# Designing a minibinder against the KtrA RCK domain

The target is the N-terminal RCK domain of Ktr system potassium uptake protein A (KtrA) from Vibrio alginolyticus.

Target sequence: DKQFAVIGLGRFGLAVCKELQDSGSQVLAVDINEDRVKEAAGFVSQAIVANCTHEETVAELKLDDYDMVMIAIGADVNASILATLIAKEAGVKSVWVKANDRFQARVLQKIGADHII

Starting minibinder, 67 residues: SISKEEEKEIERKVEELEKLSEEDRLKMTAKTFVEEMLSGGSKFYEELVKRLIQASYDVGKGEFFND

This is the structural model for those sequences.
Amino acid sequence: DKQFAVIGLGRFGLAVCKELQDSGSQVLAVDINEDRVKEAAGFVSQAIVANCTHEETVAELKLDDYDMVMIAIGADVNASILATLIAKEAGVKSVWVKANDRFQARVLQKIGADHII
Amino acid sequence: SISKEEEKEIERKVEELEKLSEEDRLKMTAKTFVEEMLSGGSKFYEELVKRLIQASYDVGKGEFFND
């Protein structure tokens, strides 16, 4: 009965959404790209077009009510870092972040990411 | 740290992954990551996920992980 949010719906993010939904979890899928959101809407509980590098957007989504938030933004390192920082500052208790290399991972660790892969 | 038995299991799963198509590597890696999330971050799954991602990157040049 855990609620998950996945931000970033590239191939890995979508695959994570599918596996979470298949496990019986409630999944919110978020991406700035409408086509990616439409794809996710076919198999997740809720899919929304939103830019999670904006503080008010994160507040409106009430992401701090979710058990875990996965940030799977792969191509835009700056967006990944900003979304992570904003999620932590908004009070999200468990932020999981995909990192492309060890230097990005170290930055994410310093800003408070709870789990980095 | 992980046990010797866990290390052997990770190596076996990496070898399994290396023989898979890109699509199946993506599925295996995502499933393993979800298992890590659901377990609350066990050391075994954390290490396994890292090894599967690295192996997928080496074999497939990280195509599914980069977007």

The site spans a target helix bearing Arg11, Phe12, Ala15, Val16, Glu19 and Leu20, and strands bearing Phe4, Met68, Met70, Trp96, Lys98 and Ile117. The binder meets it with its second and third helices and its C-terminal loop.

All structures here are computed, so read every effect on binding as a prediction rather than a measurement. Each variant is compared with the parent sequence, the best design so far.

## 1. Phe64→Asp

Problem: What happens when Phe64→Asp puts a negative charge in the binder's terminal loop?

Solution: The variant ranks worse and is dropped. Phe64 rests against target Arg11 and Phe12, sharing a backbone hydrogen bond with the latter. Aspartate trades these contacts for a hydrogen bond and salt bridge to Arg11, while binder Glu22 loses its own bridge to that arginine. The new charge pair may merely replace an existing one.

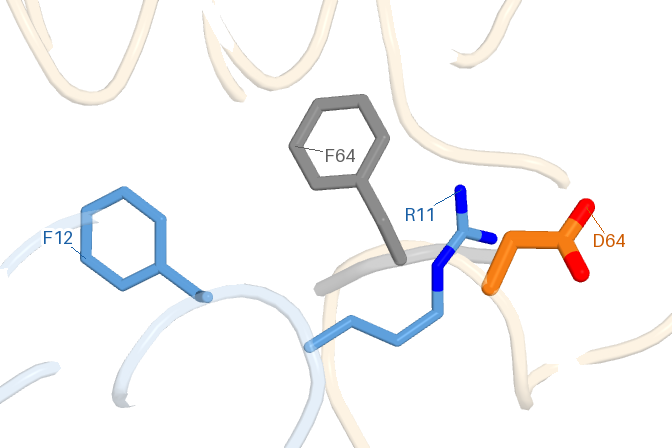
Phe64→Asp, with the old side chain in gray, the new one in orange, and target Arg11 and Phe12 in blue. Each close-up shows one of several predicted models, with close polar atoms joined by dashes; a bond that most other predictions lack is treated as absent in the text.

## 2. Phe65→Thr

Problem: How does the small, polar side chain of Phe65→Thr fare at the next loop position?

Solution: It is predicted to diminish binding, so Phe65 stays. The ring lies against target Phe12 and Lys98, and the residue's backbone hydrogen-bonds to that lysine. Threonine holds no lasting contact with the target, probably because it offers too little nonpolar surface.

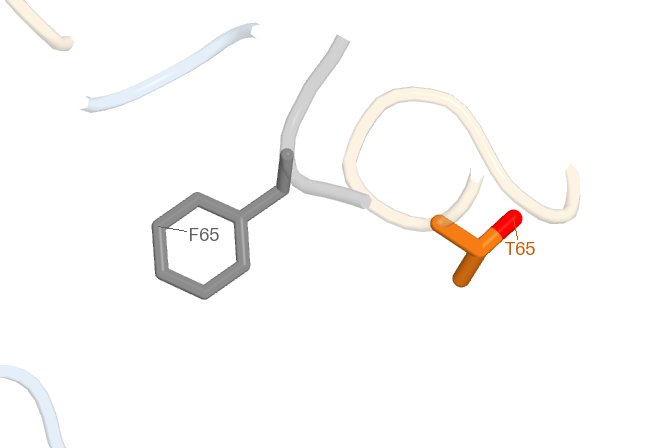
Phe65→Thr, with the old binder laid onto the new pose.

## 3. Lys31→Arg

Problem: Lys31→Arg keeps a positive charge on the binder's second helix. What is the effect?

Solution: The ranking is about the same, and lysine remains. Both side chains touch target Glu19, and arginine adds a salt bridge to it. The cost of pulling charged groups away from water may cancel the benefit of pairing them.

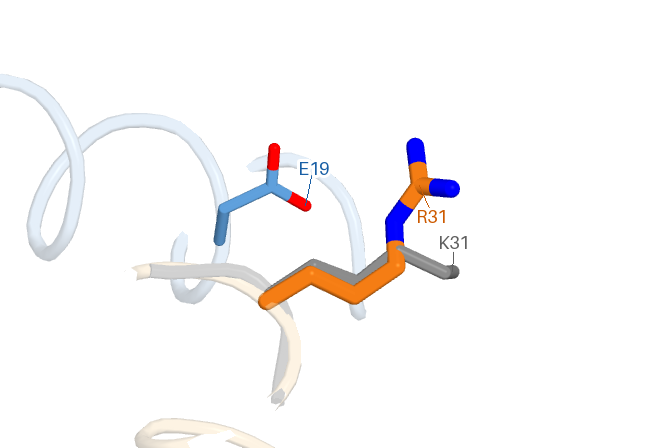
Lys31→Arg beside target Glu19.

## 4. Asp67→Glu

Problem: What follows when Asp67→Glu lengthens the binder's C-terminal side chain?

Solution: The prediction comes out about level, so the parent sequence stands. Like aspartate, glutamate touches target Arg11 and hydrogen-bonds to its backbone. Contact with target Gly10 gives way to a backbone hydrogen bond with target Gly74, apparently an even exchange.

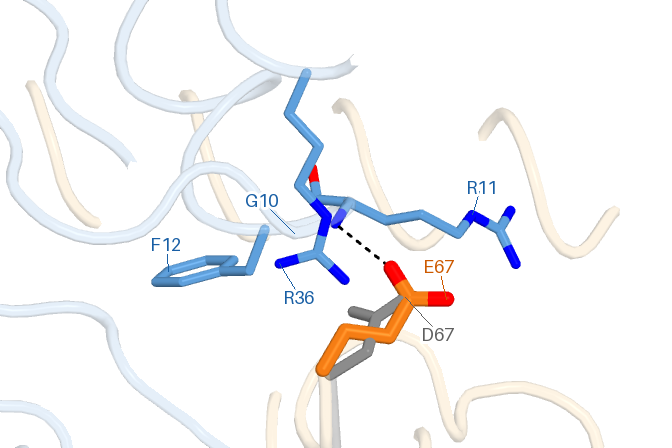
Asp67→Glu with target Gly10, Arg11, Phe12 and Arg36.

## 5. Asp67→Leu

Problem: Asp67→Leu makes the same position hydrophobic. How does it compare?

Solution: This variant is less likely to bind, by the model, and is set aside. Leucine only grazes target Arg11 and Arg36, and its side chain cannot hydrogen-bond to the Arg11 backbone. Binder Phe64 also loses its packing against target Phe12. A polar residue seems better suited to these charged surroundings.

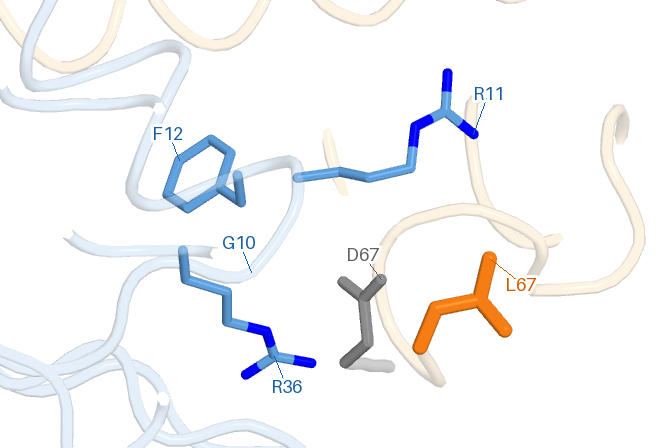
Asp67→Leu with target Gly10, Arg11, Phe12 and Arg36.

## 6. Phe64→Val

Problem: What does the compact, branched side chain of Phe64→Val do in the loop?

Solution: Predicted binding hardly moves, and Phe64 is retained. Valine keeps none of phenylalanine's steady contacts with target Arg11 and Phe12, while binder Phe65 leaves Phe12 and picks up target Asn100. The contacts do not explain why these losses cost so little.

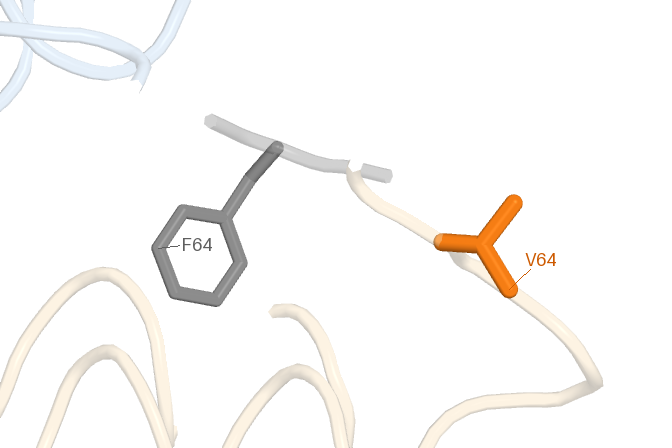
Phe64→Val, with the old binder superimposed on the new pose.

## 7. Phe64→Leu

Problem: Where does Phe64→Leu, with a longer aliphatic side chain, rank?

Solution: It comes out behind in the prediction and is discarded. Leucine just brushes target Arg11 and Phe12, without the backbone hydrogen bond. Binder Glu36 and Met37 also lose touch with target Trp96 and Met68, respectively. Since valine is tolerated, losing the ring cannot be the whole explanation; these more distant losses may contribute.

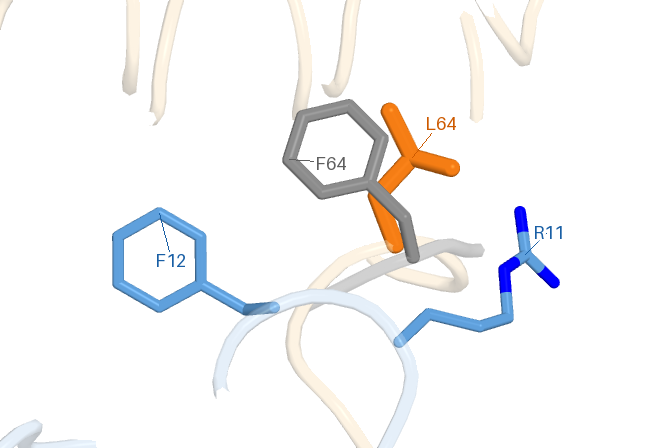
Phe64→Leu beside target Arg11 and Phe12.

## 8. Lys31→Tyr

Problem: Lys31→Tyr exchanges a charge for an aromatic ring on the second helix. What results?

Solution: The modelled interaction is essentially unchanged, and the change is not kept. Tyrosine leans on target Glu19 as lysine does. Together with the arginine variant, this suggests that charge pairing matters little here.

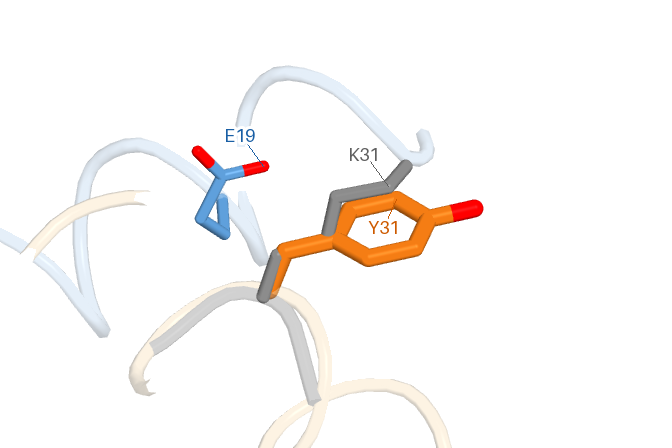
Lys31→Tyr beside target Glu19.

## 9. Glu36→Leu

Problem: How does the design respond when Glu36→Leu removes an acid from the second helix?

Solution: The modelled interaction gets stronger, and Leu36 enters the parent sequence. Old and new side chains both lie against target Trp96, so the difference probably lies in the quality of that contact. Leucine can cover the indole ring without partly burying a charge, and its shape may fit well there.

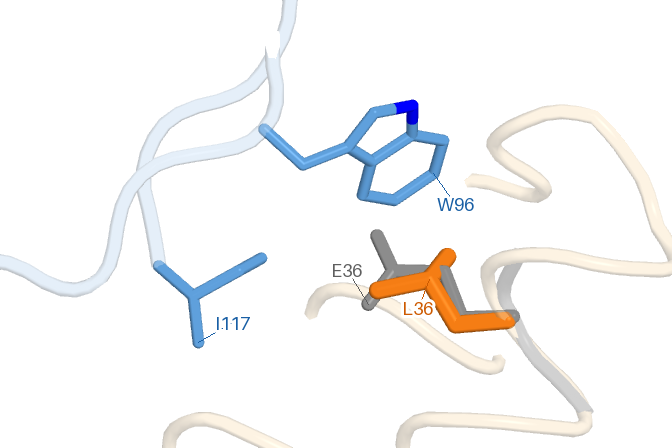
Glu36→Leu with target Trp96 and Ile117.

## 10. Asp67→Gln

Problem: With Leu36 in the binder, what comes of the neutral amide in Asp67→Gln?

Solution: The variant ranks about level, so Asp67 stays. In the parent sequence, aspartate touches target Gly10 and hydrogen-bonds with target Arg11 and Arg36. Glutamine simply rests on Arg11, while binder Glu23 and Lys27 gain salt bridges to target Arg11 and Glu19, respectively. Polarity may matter more than charge at this terminus.

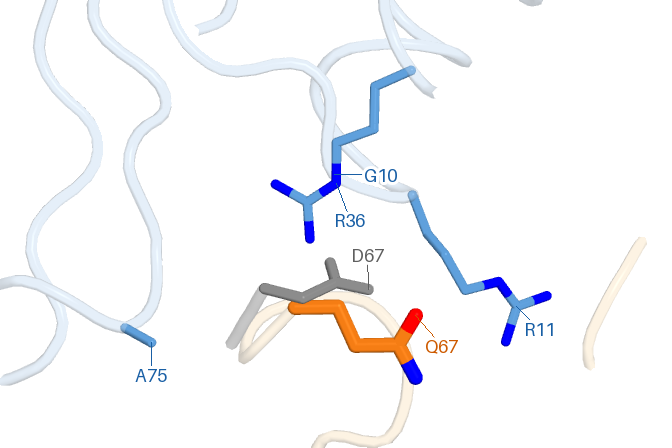
Asp67→Gln with target Gly10, Arg11, Arg36 and Ala75.

## 11. Val49→Ile

Problem: Val49→Ile adds a carbon on the binder's third helix. What is the outcome?

Solution: The prediction shows no clear difference, and valine remains. Val49 only skims target Ile117, whereas isoleucine settles against it. Fuller contact from this position appears to add little.

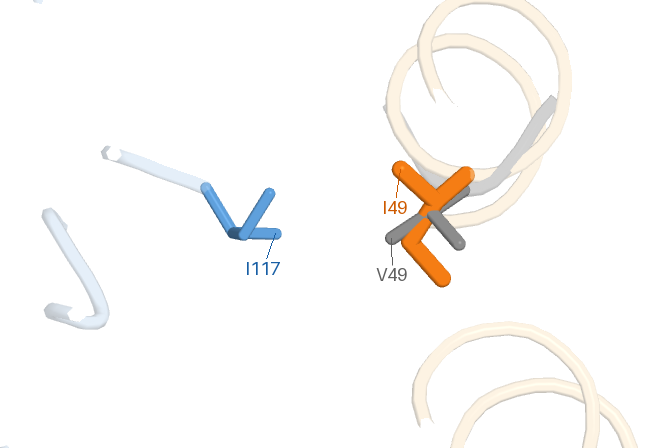
Val49→Ile beside target Ile117.

## 12. Leu36→Ile

Problem: What happens when Leu36→Ile swaps one isomer for another on the second helix?

Solution: The modelled interaction gets weaker, so Leu36 is kept. Isoleucine still meets target Trp96, but binder Phe65 stops packing against target Lys98, and binder Asn66 loses a backbone hydrogen bond to target Ala75. Hydrophobicity alone seems insufficient: branching nearer the backbone may alter how the helix sits.

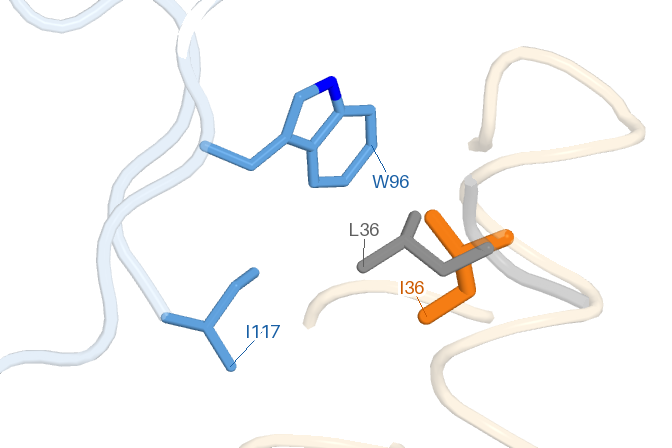
Leu36→Ile with target Trp96 and Ile117.

## 13. Phe65→Trp

Problem: How does the larger ring system of Phe65→Trp fare in the loop?

Solution: It comes out slightly ahead in the prediction, and Trp65 joins Leu36 in the parent sequence. Tryptophan preserves the contacts with target Phe12 and Lys98, reaches target Ile117 and hydrogen-bonds to the backbone of target Ala99. Binder Thr29 gains contact with Phe12, but binder Phe64 loses its backbone bond there, which may limit the gain.

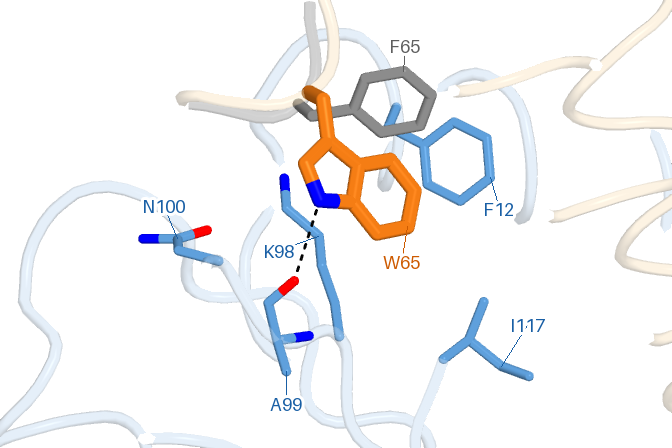
Phe65→Trp among target Phe12, Lys98, Ala99, Asn100 and Ile117.

## 14. Glu63→Ser

Problem: Glu63→Ser shortens a loop side chain and removes its charge. What follows?

Solution: The variant is about as likely to bind, by the model, and is not adopted. Either residue hydrogen-bonds to target Arg11 through its own backbone, which plausibly makes the side chain unimportant.

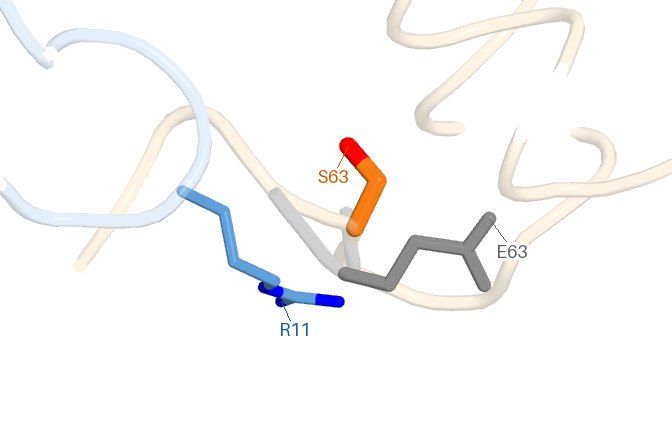
Glu63→Ser beside target Arg11.

## 15. Glu63→Trp

Problem: What about a bulky residue in the same place, Glu63→Trp?

Solution: The ranking holds roughly steady, and Glu63 stays. Tryptophan keeps the backbone hydrogen bond and also lies against target Arg11, while binder Glu22 loses its salt bridge to that residue. Other contacts come and go, seemingly in balance.

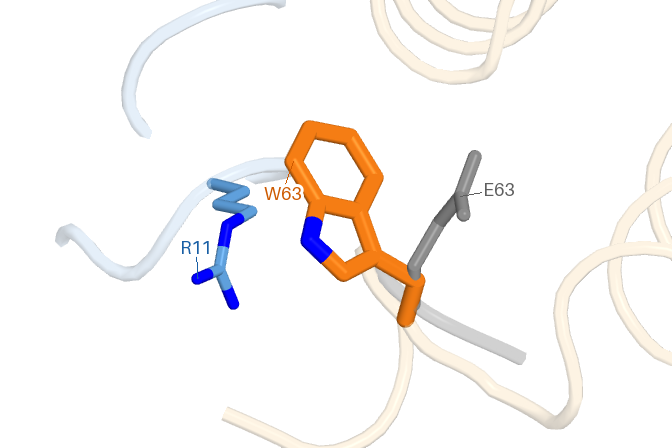
Glu63→Trp beside target Arg11.

## 16. Trp65→Leu

Problem: How does Trp65→Leu, aliphatic in place of aromatic, compare with the parent sequence?

Solution: The two rank about equally, so Trp65 carries on. Leucine retains the packing with target Phe12 and the backbone hydrogen bond to target Lys98, but gives up tryptophan's other contacts. Given threonine's poorer showing, a sizeable hydrophobic side chain may be the main requirement.

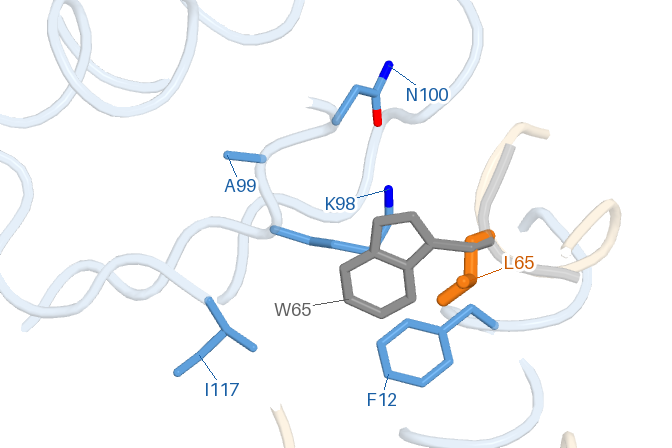
Trp65→Leu among target Phe12, Lys98, Ala99, Asn100 and Ile117.

## 17. Val34→Ala

Problem: What is the effect of Val34→Ala, which shrinks a side chain on the second helix?

Solution: The change is predicted to boost binding and is kept. Valine touches target Val16, Glu19 and Leu20; alanine gives up Val16. Binder Met37 now reaches target Met70 and binder Leu38 reaches Leu20, although binder Phe33 and Phe64 lose target Trp96 and Arg11, respectively. Alanine favors helices, and its small size may let its neighbors settle closer.

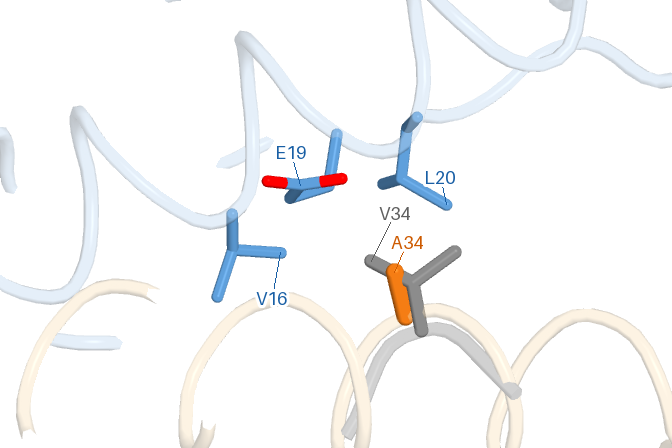
Val34→Ala with target Val16, Glu19 and Leu20.

## The final design and what the target favors

The best design carries Val34→Ala + Glu36→Leu + Phe65→Trp. It ranks far better than the start, and its interface is predicted with confidence.

Final sequence: SISKEEEKEIERKVEELEKLSEEDRLKMTAKTFAELMLSGGSKFYEELVKRLIQASYDVGKGEFWND

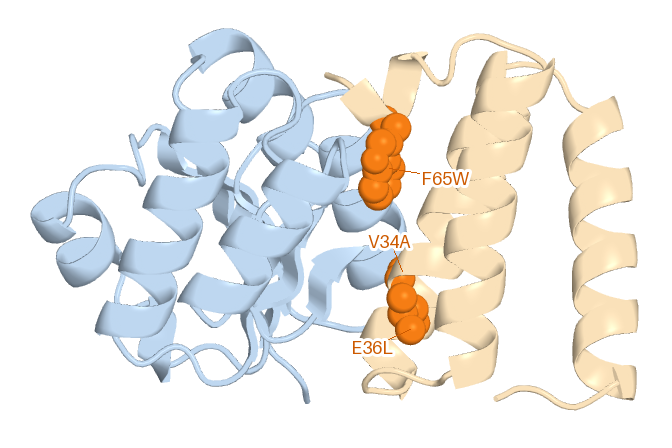
The final complex, with the target in pale blue, the binder in pale orange and side chains that differ from the start as orange spheres.

The predictions favor a largely hydrophobic helical face. Binder Leu26, Thr29, Ala30 and Phe33 gather around target Phe12, while binder Met37 and Leu38 cover the patch near target Phe4, though no variant tests these positions. On this helix, the model prefers small alanine to valine at position 34, and leucine to glutamate or isoleucine at position 36, against target Trp96.

In the binder's loop, the predictions favor a sizeable hydrophobic residue at 65, with tryptophan slightly ahead of phenylalanine and leucine comparable to tryptophan. They also favor a polar residue at 67 and phenylalanine at 64, where valine is tolerated. They argue against threonine at 65, leucine at 67, and aspartate or leucine at 64. Binder positions 31, 49 and 63 are indifferent to the changes tried, so an added salt bridge or packing contact need not improve predicted binding.